# Editing a minibinder against a DUF5655 domain-containing protein

A tyrosine projects from a strand of the target, a DUF5655 domain-containing protein from unclassified Deltaproteobacteria, offering a ring to pack against and a hydroxyl for hydrogen bonding. Our 86-residue helical minibinder starts out lying across this tyrosine, the surrounding strands and a neighbouring helix.

Target sequence: MAKAQLIYYFKDYLNDEHYVLEQKIYKVEDLDKFPDGIKYSLILFDRKSKNKVLMDNHHPKSHHVHVGDKEFEYHFTNEPKLMQDFKKFVYQYMGVKL

Starting binder: NRDVLLALFRAAANFLDIDKAIKEAKEKGATEEELVAGIEYAGEFLKNAPIPRKFKKLIKYLKKAKENSKFKDIIDKAIKKLEKEN

Every structure and binding outcome here is predicted, and none is measured. Each design applies its edits to the running best, which at first is the starting binder.

1. The binder bearing R10A and F15K is predicted to underperform the running best. Shortening binder Arg10 in helix 1 keeps its contact with target Ile7 but gives up Gln5, while loop position 15 makes no steady contact either way. Binder Lys54 also loses its hydrogen bond to target Tyr8. Either edit could be responsible, and the pair is dropped.

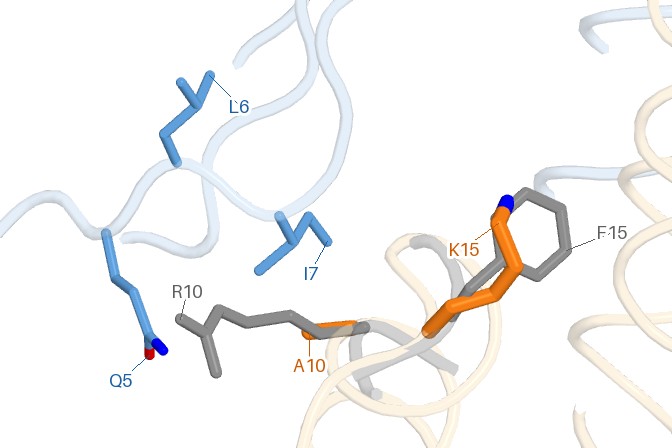
R10A and F15K with target Gln5, Leu6 and Ile7; in close-ups, old side chains are gray, new ones orange and target residues blue. Each close-up shows one of several predicted models, with close polar atoms joined by dashes; the text goes by what most predictions agree on, which may be fewer bonds.

2. The R2M and A13K variant is modelled to bind far less tightly than the running best, and it cannot be placed reliably on the target. In helix 1, methionine removes the charged group that reached target Glu79 and the Asp36 backbone. Lysine replaces a small alanine at the edge of target Tyr8, where it may not fit. Neither edit is kept.

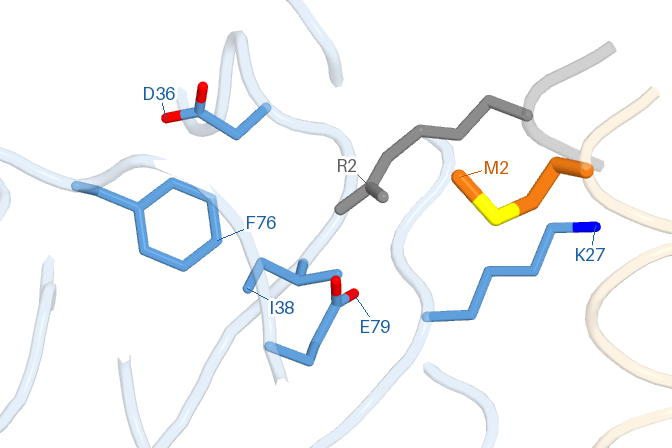
R2M with target Lys27, Asp36, Ile38, Phe76 and Glu79.

3. The model says L46K and K47L greatly weaken the interface, leaving no trustworthy arrangement of the complex. These helix 3 positions only grazed target Tyr8 and Lys87, respectively, so direct contacts explain little. Swapping a hydrophobic residue with its charged neighbour may upset how the helix packs. The starting binder stays.

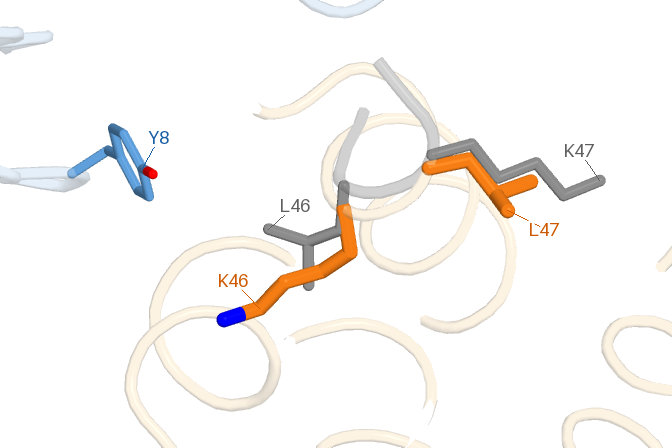
L46K and K47L with target Tyr8.

4. Given N48D and P50W, the binder is expected to bind the target worse. Asp48 in helix 3 keeps target Met83 and Gln84 and adds a salt bridge to Lys87. In the following loop, Trp50 leaves target Gln23, reaches Phe10 and Leu14, and hydrogen-bonds to Asp12. Added contacts do not guarantee improvement, and losing proline's fit may outweigh them. Both edits are discarded.

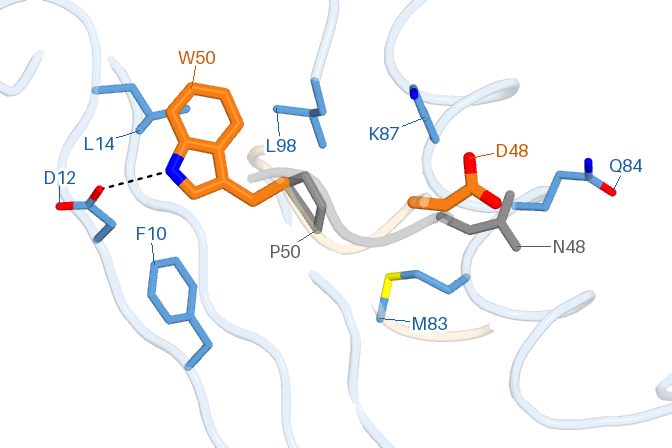
P50W and N48D with target Phe10, Asp12, Leu14, Met83, Gln84, Lys87 and Leu98.

5. L6F with I51T is predicted to make a better binder. In helix 1, binder Leu6 rested on target Lys27, whereas Phe6 also covers Ile7 and Ile38, plausibly filling a hydrophobic patch. Loop residue 51 stays against target Phe10, and binder Arg2 loses its salt bridge to target Glu79. The ring is a tempting explanation, but its effect is not isolated. Both edits enter the running best.

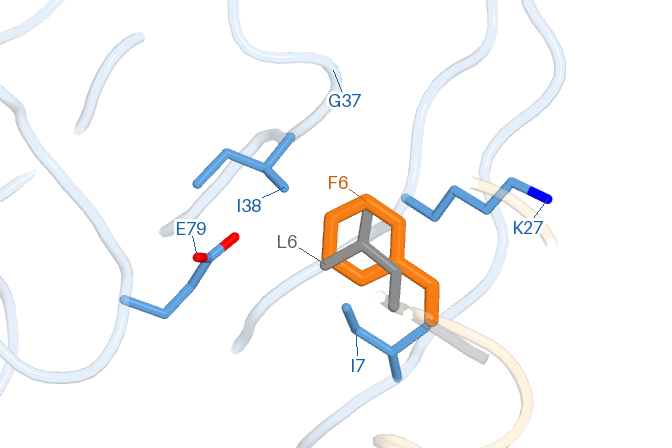
L6F with target Ile7, Lys27, Gly37, Ile38 and Glu79.

6. With R10A and T51P, binding is expected to increase relative to the running best. The edited positions keep their partners, target Ile7 and Phe10. Binder Asn14 now leans on target Tyr8, and binder Pro50 gains a backbone hydrogen bond to target Gln23. A second proline may stiffen the loop in a useful shape. Both edits carry forward, although R10A was part of a losing pair earlier.

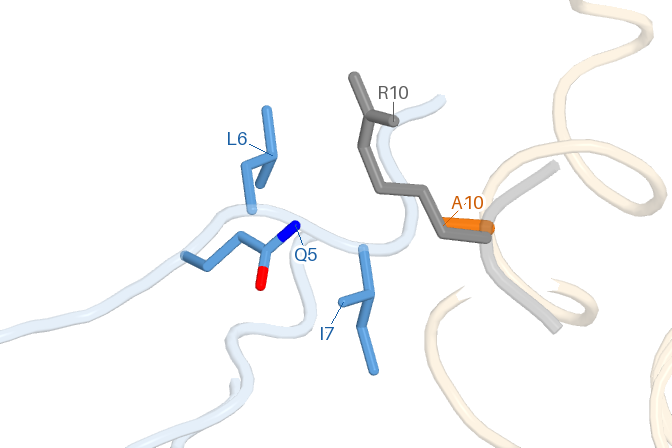
R10A with target Gln5, Leu6 and Ile7.

7. The binder bearing A10R and K54M is predicted to perform like the running best. The restored arginine touches target Ile7, as alanine did. In helix 4, Met54 stays on target Phe10 but loses lysine's hydrogen bond to Tyr8. Unless the changes offset each other, that bond appears dispensable. The running best is unchanged.

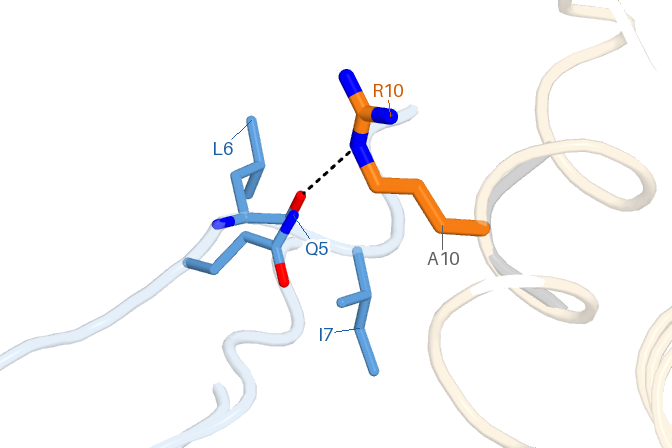
A10R with target Gln5, Leu6 and Ile7.

8. The N48M and K54S variant is modelled to bind about as tightly as the running best. Met48 preserves the packing against target Pro80 and Gln84, along with a backbone hydrogen bond to Lys87 that needs no particular side chain. Short Ser54 loses steady touch with the target, while binder Asn14 gains a possibly compensating bond to the backbone of target Tyr9. The edits are not adopted.

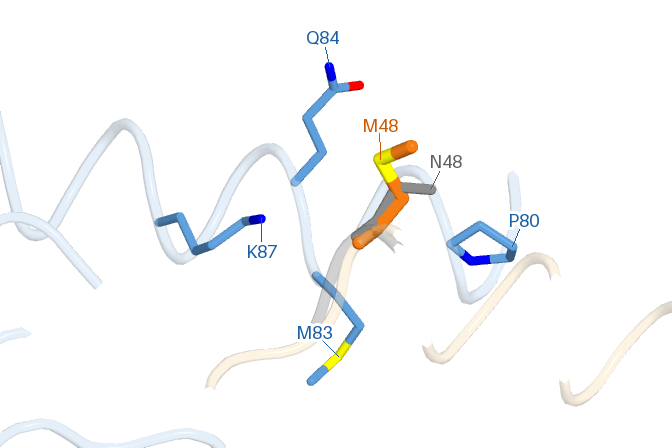
N48M with target Pro80, Met83, Gln84 and Lys87.

9. According to the model, L46E and A49E severely weaken the interface, and no dependable binding position emerges. In the running best, Leu46 lies against target Tyr8 and loop residue Ala49 against target Met83. Glutamates here would probably have to shed water without finding a positive partner. Both edits are rejected.

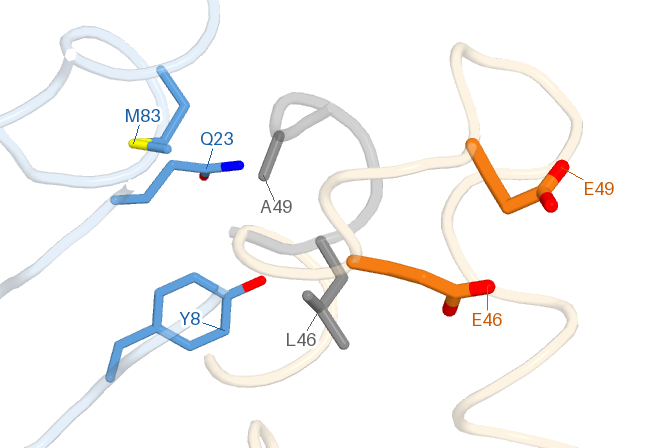
A49E and L46E laid onto the earlier design's pose, with target Tyr8, Gln23 and Met83.

10. If the binder is given F9Y and F45V, it is expected to bind far worse. Binder Phe9 in helix 1 and Phe45 in helix 3 both touched target Tyr8, and neither replacement does. Valine also falls short of target Ile25, and binder Ala13 and Asn14 come away from Tyr8 too. The packing around that ring seems to unravel, so both phenylalanines stay.

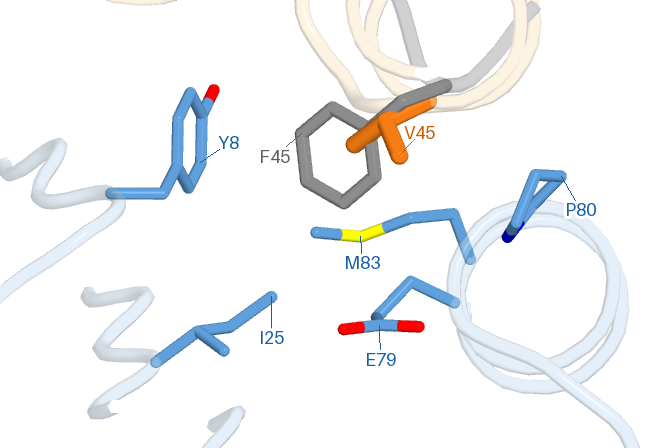
F45V with target Tyr8, Ile25, Glu79, Pro80 and Met83.

11. F45Y with L46I is predicted to make a much worse binder. Both residues keep their partners, and the new hydroxyl even bonds to target Gln23. However, binder Phe9, Asn48 and Pro50 lose their packing against target Tyr8, Pro80 and Gln23, respectively. In a snug interface, an extra hydroxyl or a shifted branch may displace neighbours. Neither edit is retained.

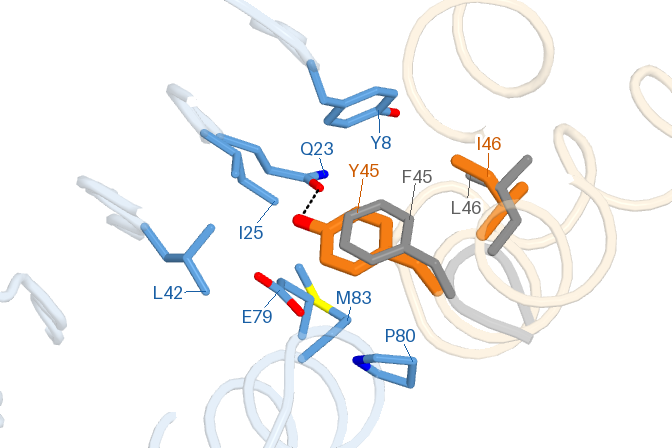
F45Y and L46I with target Tyr8, Gln23, Ile25, Leu42, Glu79, Pro80 and Met83.

12. With A49G and K54R, binding is expected to fall far below the running best. Arg54 reproduces lysine's contacts, but Gly49 hardly reaches target Met83. Beside it, binder Asn48 loses target Gln84 and Lys87, and binder Pro50 loses target Leu21. Glycine removes a methyl group and frees the backbone, which may loosen the loop. The pair is set aside.

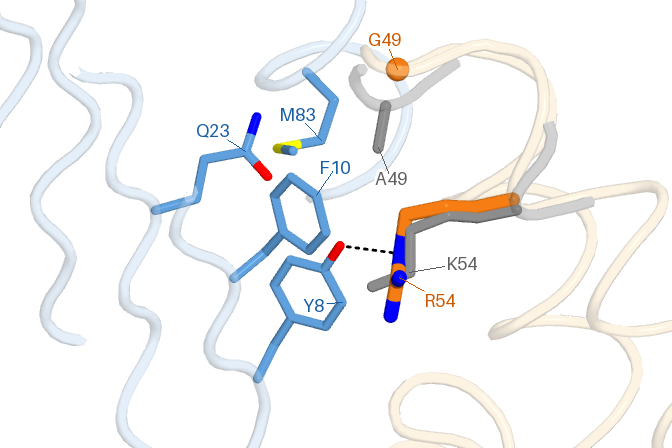
K54R and A49G with target Tyr8, Phe10, Gln23 and Met83.

13. The binder bearing A49L and P50L is predicted to underperform the running best by a wide margin. Leu49 reaches target Tyr8 as well as Met83. Pro50 had nestled among target Leu21, Gln23, Phe86, Lys87 and Leu98, but Leu50 keeps only Leu98 and loses the backbone bond to Gln23. The bulkier loop probably cannot seat itself, and the running best stands.

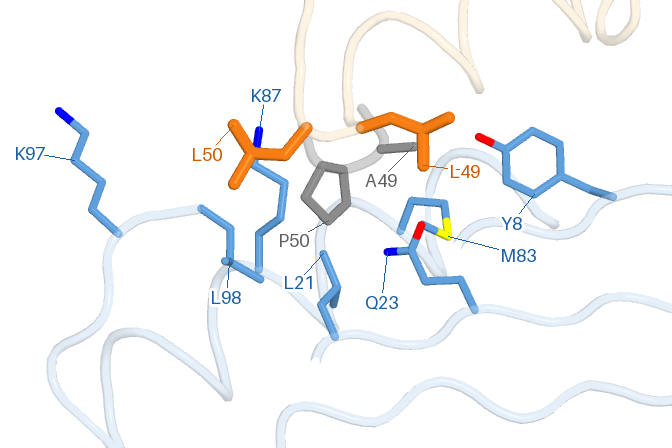
P50L and A49L with target Tyr8, Leu21, Gln23, Met83, Lys87 and Leu98.

14. The A13L and E44N variant is modelled to bind much less tightly than the running best. Leu13 still meets target Tyr8, and Asn44 in helix 3 still meets target Pro80. Yet binder Phe9, Asn14 and Leu46 all lose Tyr8, suggesting that the larger residue at 13 wedges them away. Removing the charge at 44 may also matter. Both edits are dropped.

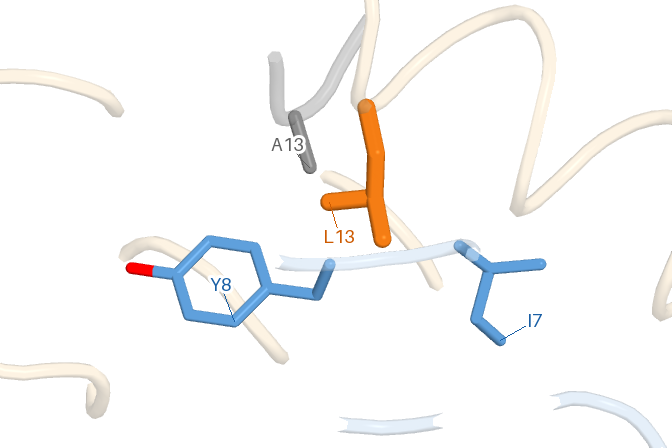
A13L with target Ile7 and Tyr8.

15. The model says E44A and L46W sharply weaken the interface. Ala44 retains target Pro80 and Trp46 retains target Tyr8, but binder Phe9, Ala13 and Asn14 separate from that tyrosine. As in the previous design, one enlarged side chain may crowd out the ring's other partners, though Glu44 is again lost at the same time. Neither edit carries forward.

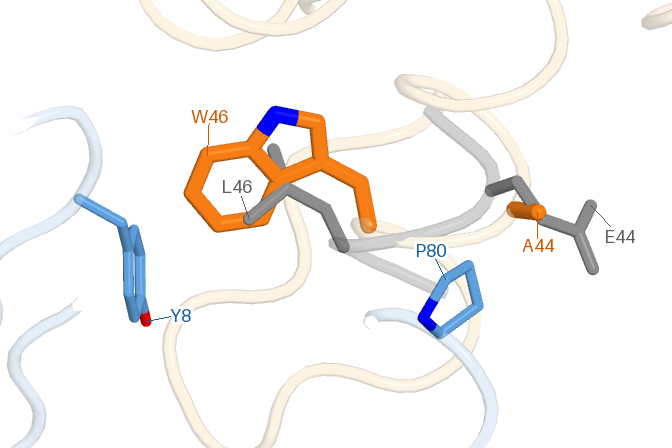
E44A and L46W with target Tyr8 and Pro80.

16. Given F45L and P50V, the binder is expected to bind the target far worse. Leu45 no longer reaches target Ile25 or Pro80. Val50 keeps its backbone bond to target Gln23 but stops packing against Gln23 and Phe86. Both replacements are hydrophobic, so shape probably matters as well as greasiness. The running best stays as it is.

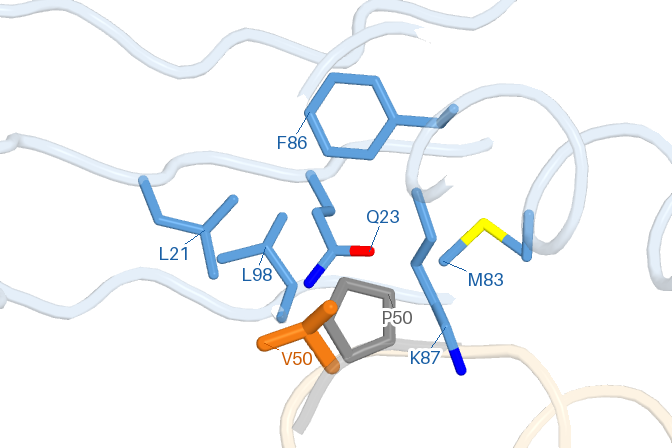
P50V with target Leu21, Gln23, Met83, Phe86, Lys87 and Leu98.

17. K54L with E85L is predicted to make a better binder. Leu54 gives up the hydrogen bond to target Tyr8 and remains on Phe10, a natural partner for a nonpolar side chain. Binder Asn14 gains a bond to the backbone of target Tyr9. Position 85, in helix 5, makes no lasting target contact before or after. Since Met54 also touched Phe10 in a neutral design, the contacts do not fully explain the gain. Both edits join the running best.

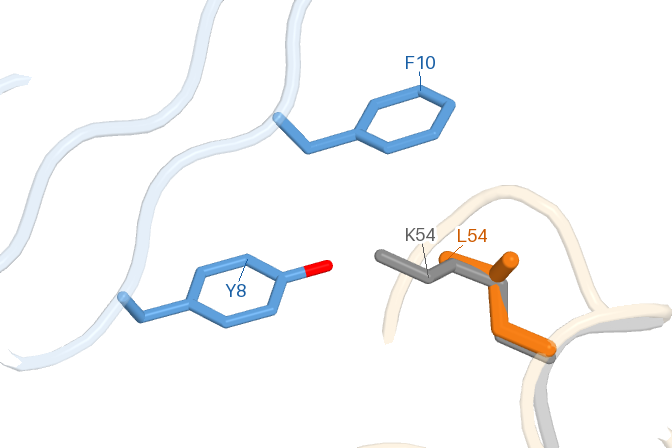
K54L with target Tyr8 and Phe10.

18. With R2Y and N14Y, binding is expected to drop steeply relative to the running best. Binder Arg2 lay along target Lys27 and hydrogen-bonded to the backbone of Val28 and Gly37, whereas Tyr2 holds on to nothing. Tyr14 packs against target Tyr8 and Tyr9 but loses asparagine's bond to the Ile7 backbone. The salt bridge from binder Arg53 to target Asp12 also goes. These polar losses probably hurt, and the edits are discarded.

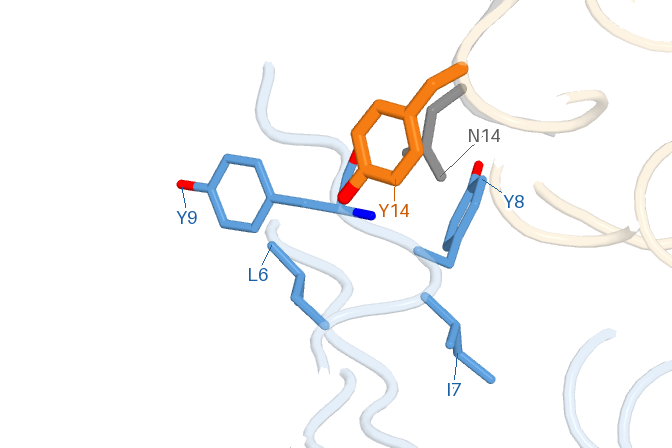
N14Y with target Leu6, Ile7, Tyr8 and Tyr9.

19. The binder bearing Y41Q and F45N is predicted to fall well short of the running best, with no credible docked structure. In helix 3, Tyr41 hydrogen-bonded to target Glu79 and covered Pro80, while Phe45 spanned target Tyr8, Ile25, Glu79 and Met83. Smaller polar amides presumably cannot replace those aromatic surfaces. Neither edit is kept.

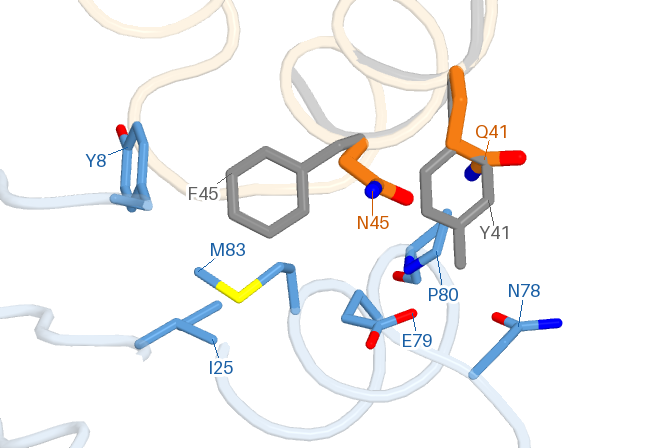
F45N and Y41Q laid onto the earlier design's pose, with target Tyr8, Ile25, Asn78, Glu79, Pro80 and Met83.

The best overall is design 17, which is predicted to bind far better than the starting binder and has a confidently modelled interface. It carries L6F, R10A, I51P (by way of threonine), K54L and E85L.

Final binder: NRDVLFALFAAAANFLDIDKAIKEAKEKGATEEELVAGIEYAGEFLKNAPPPRLFKKLIKYLKKAKENSKFKDIIDKAIKKLEKLN

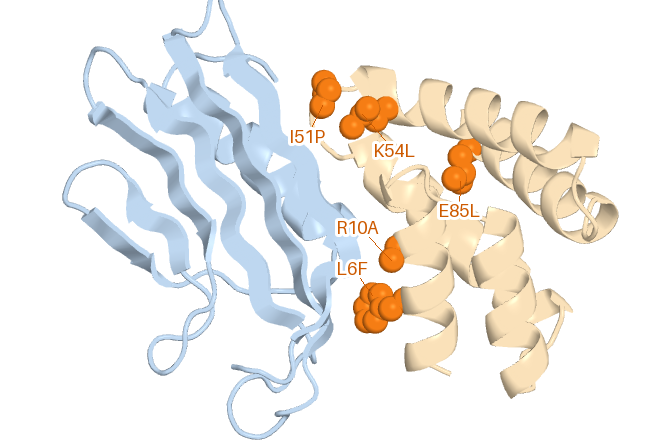
The whole final complex, with the target pale blue, the binder pale orange and side chains that differ from the start as orange spheres.

The predictions favor a binder that closely surrounds target Tyr8 with Phe9, Ala13, Asn14, Phe45 and Leu46. Position 45 appears to want a plain aromatic ring bridging to target Ile25 and Met83, since every design that replaces it fares much worse. In the binder's loop, the favored residues are a small alanine at 49 against target Met83, a proline at 50 among target Leu21, Gln23, Phe86 and Leu98, and another proline at 51 on target Phe10.

Around this core, the predictions favor an aromatic residue at 6 over target Ile7 and Ile38, Tyr41 against target Glu79 and Pro80, and Arg2 and Asn14 for hydrogen bonds to the target backbone. Binder positions 10, 48 and 54 seem more tolerant, with leucine at 54 in the best design.

Because the edits come in pairs, each single-position preference remains an inference. Taken together, the predictions argue against charge or extra bulk at binder positions 13, 46 and 49, glycine at 49, replacing Phe45 or Pro50, and any new contact that comes at the cost of the shared packing around target Tyr8.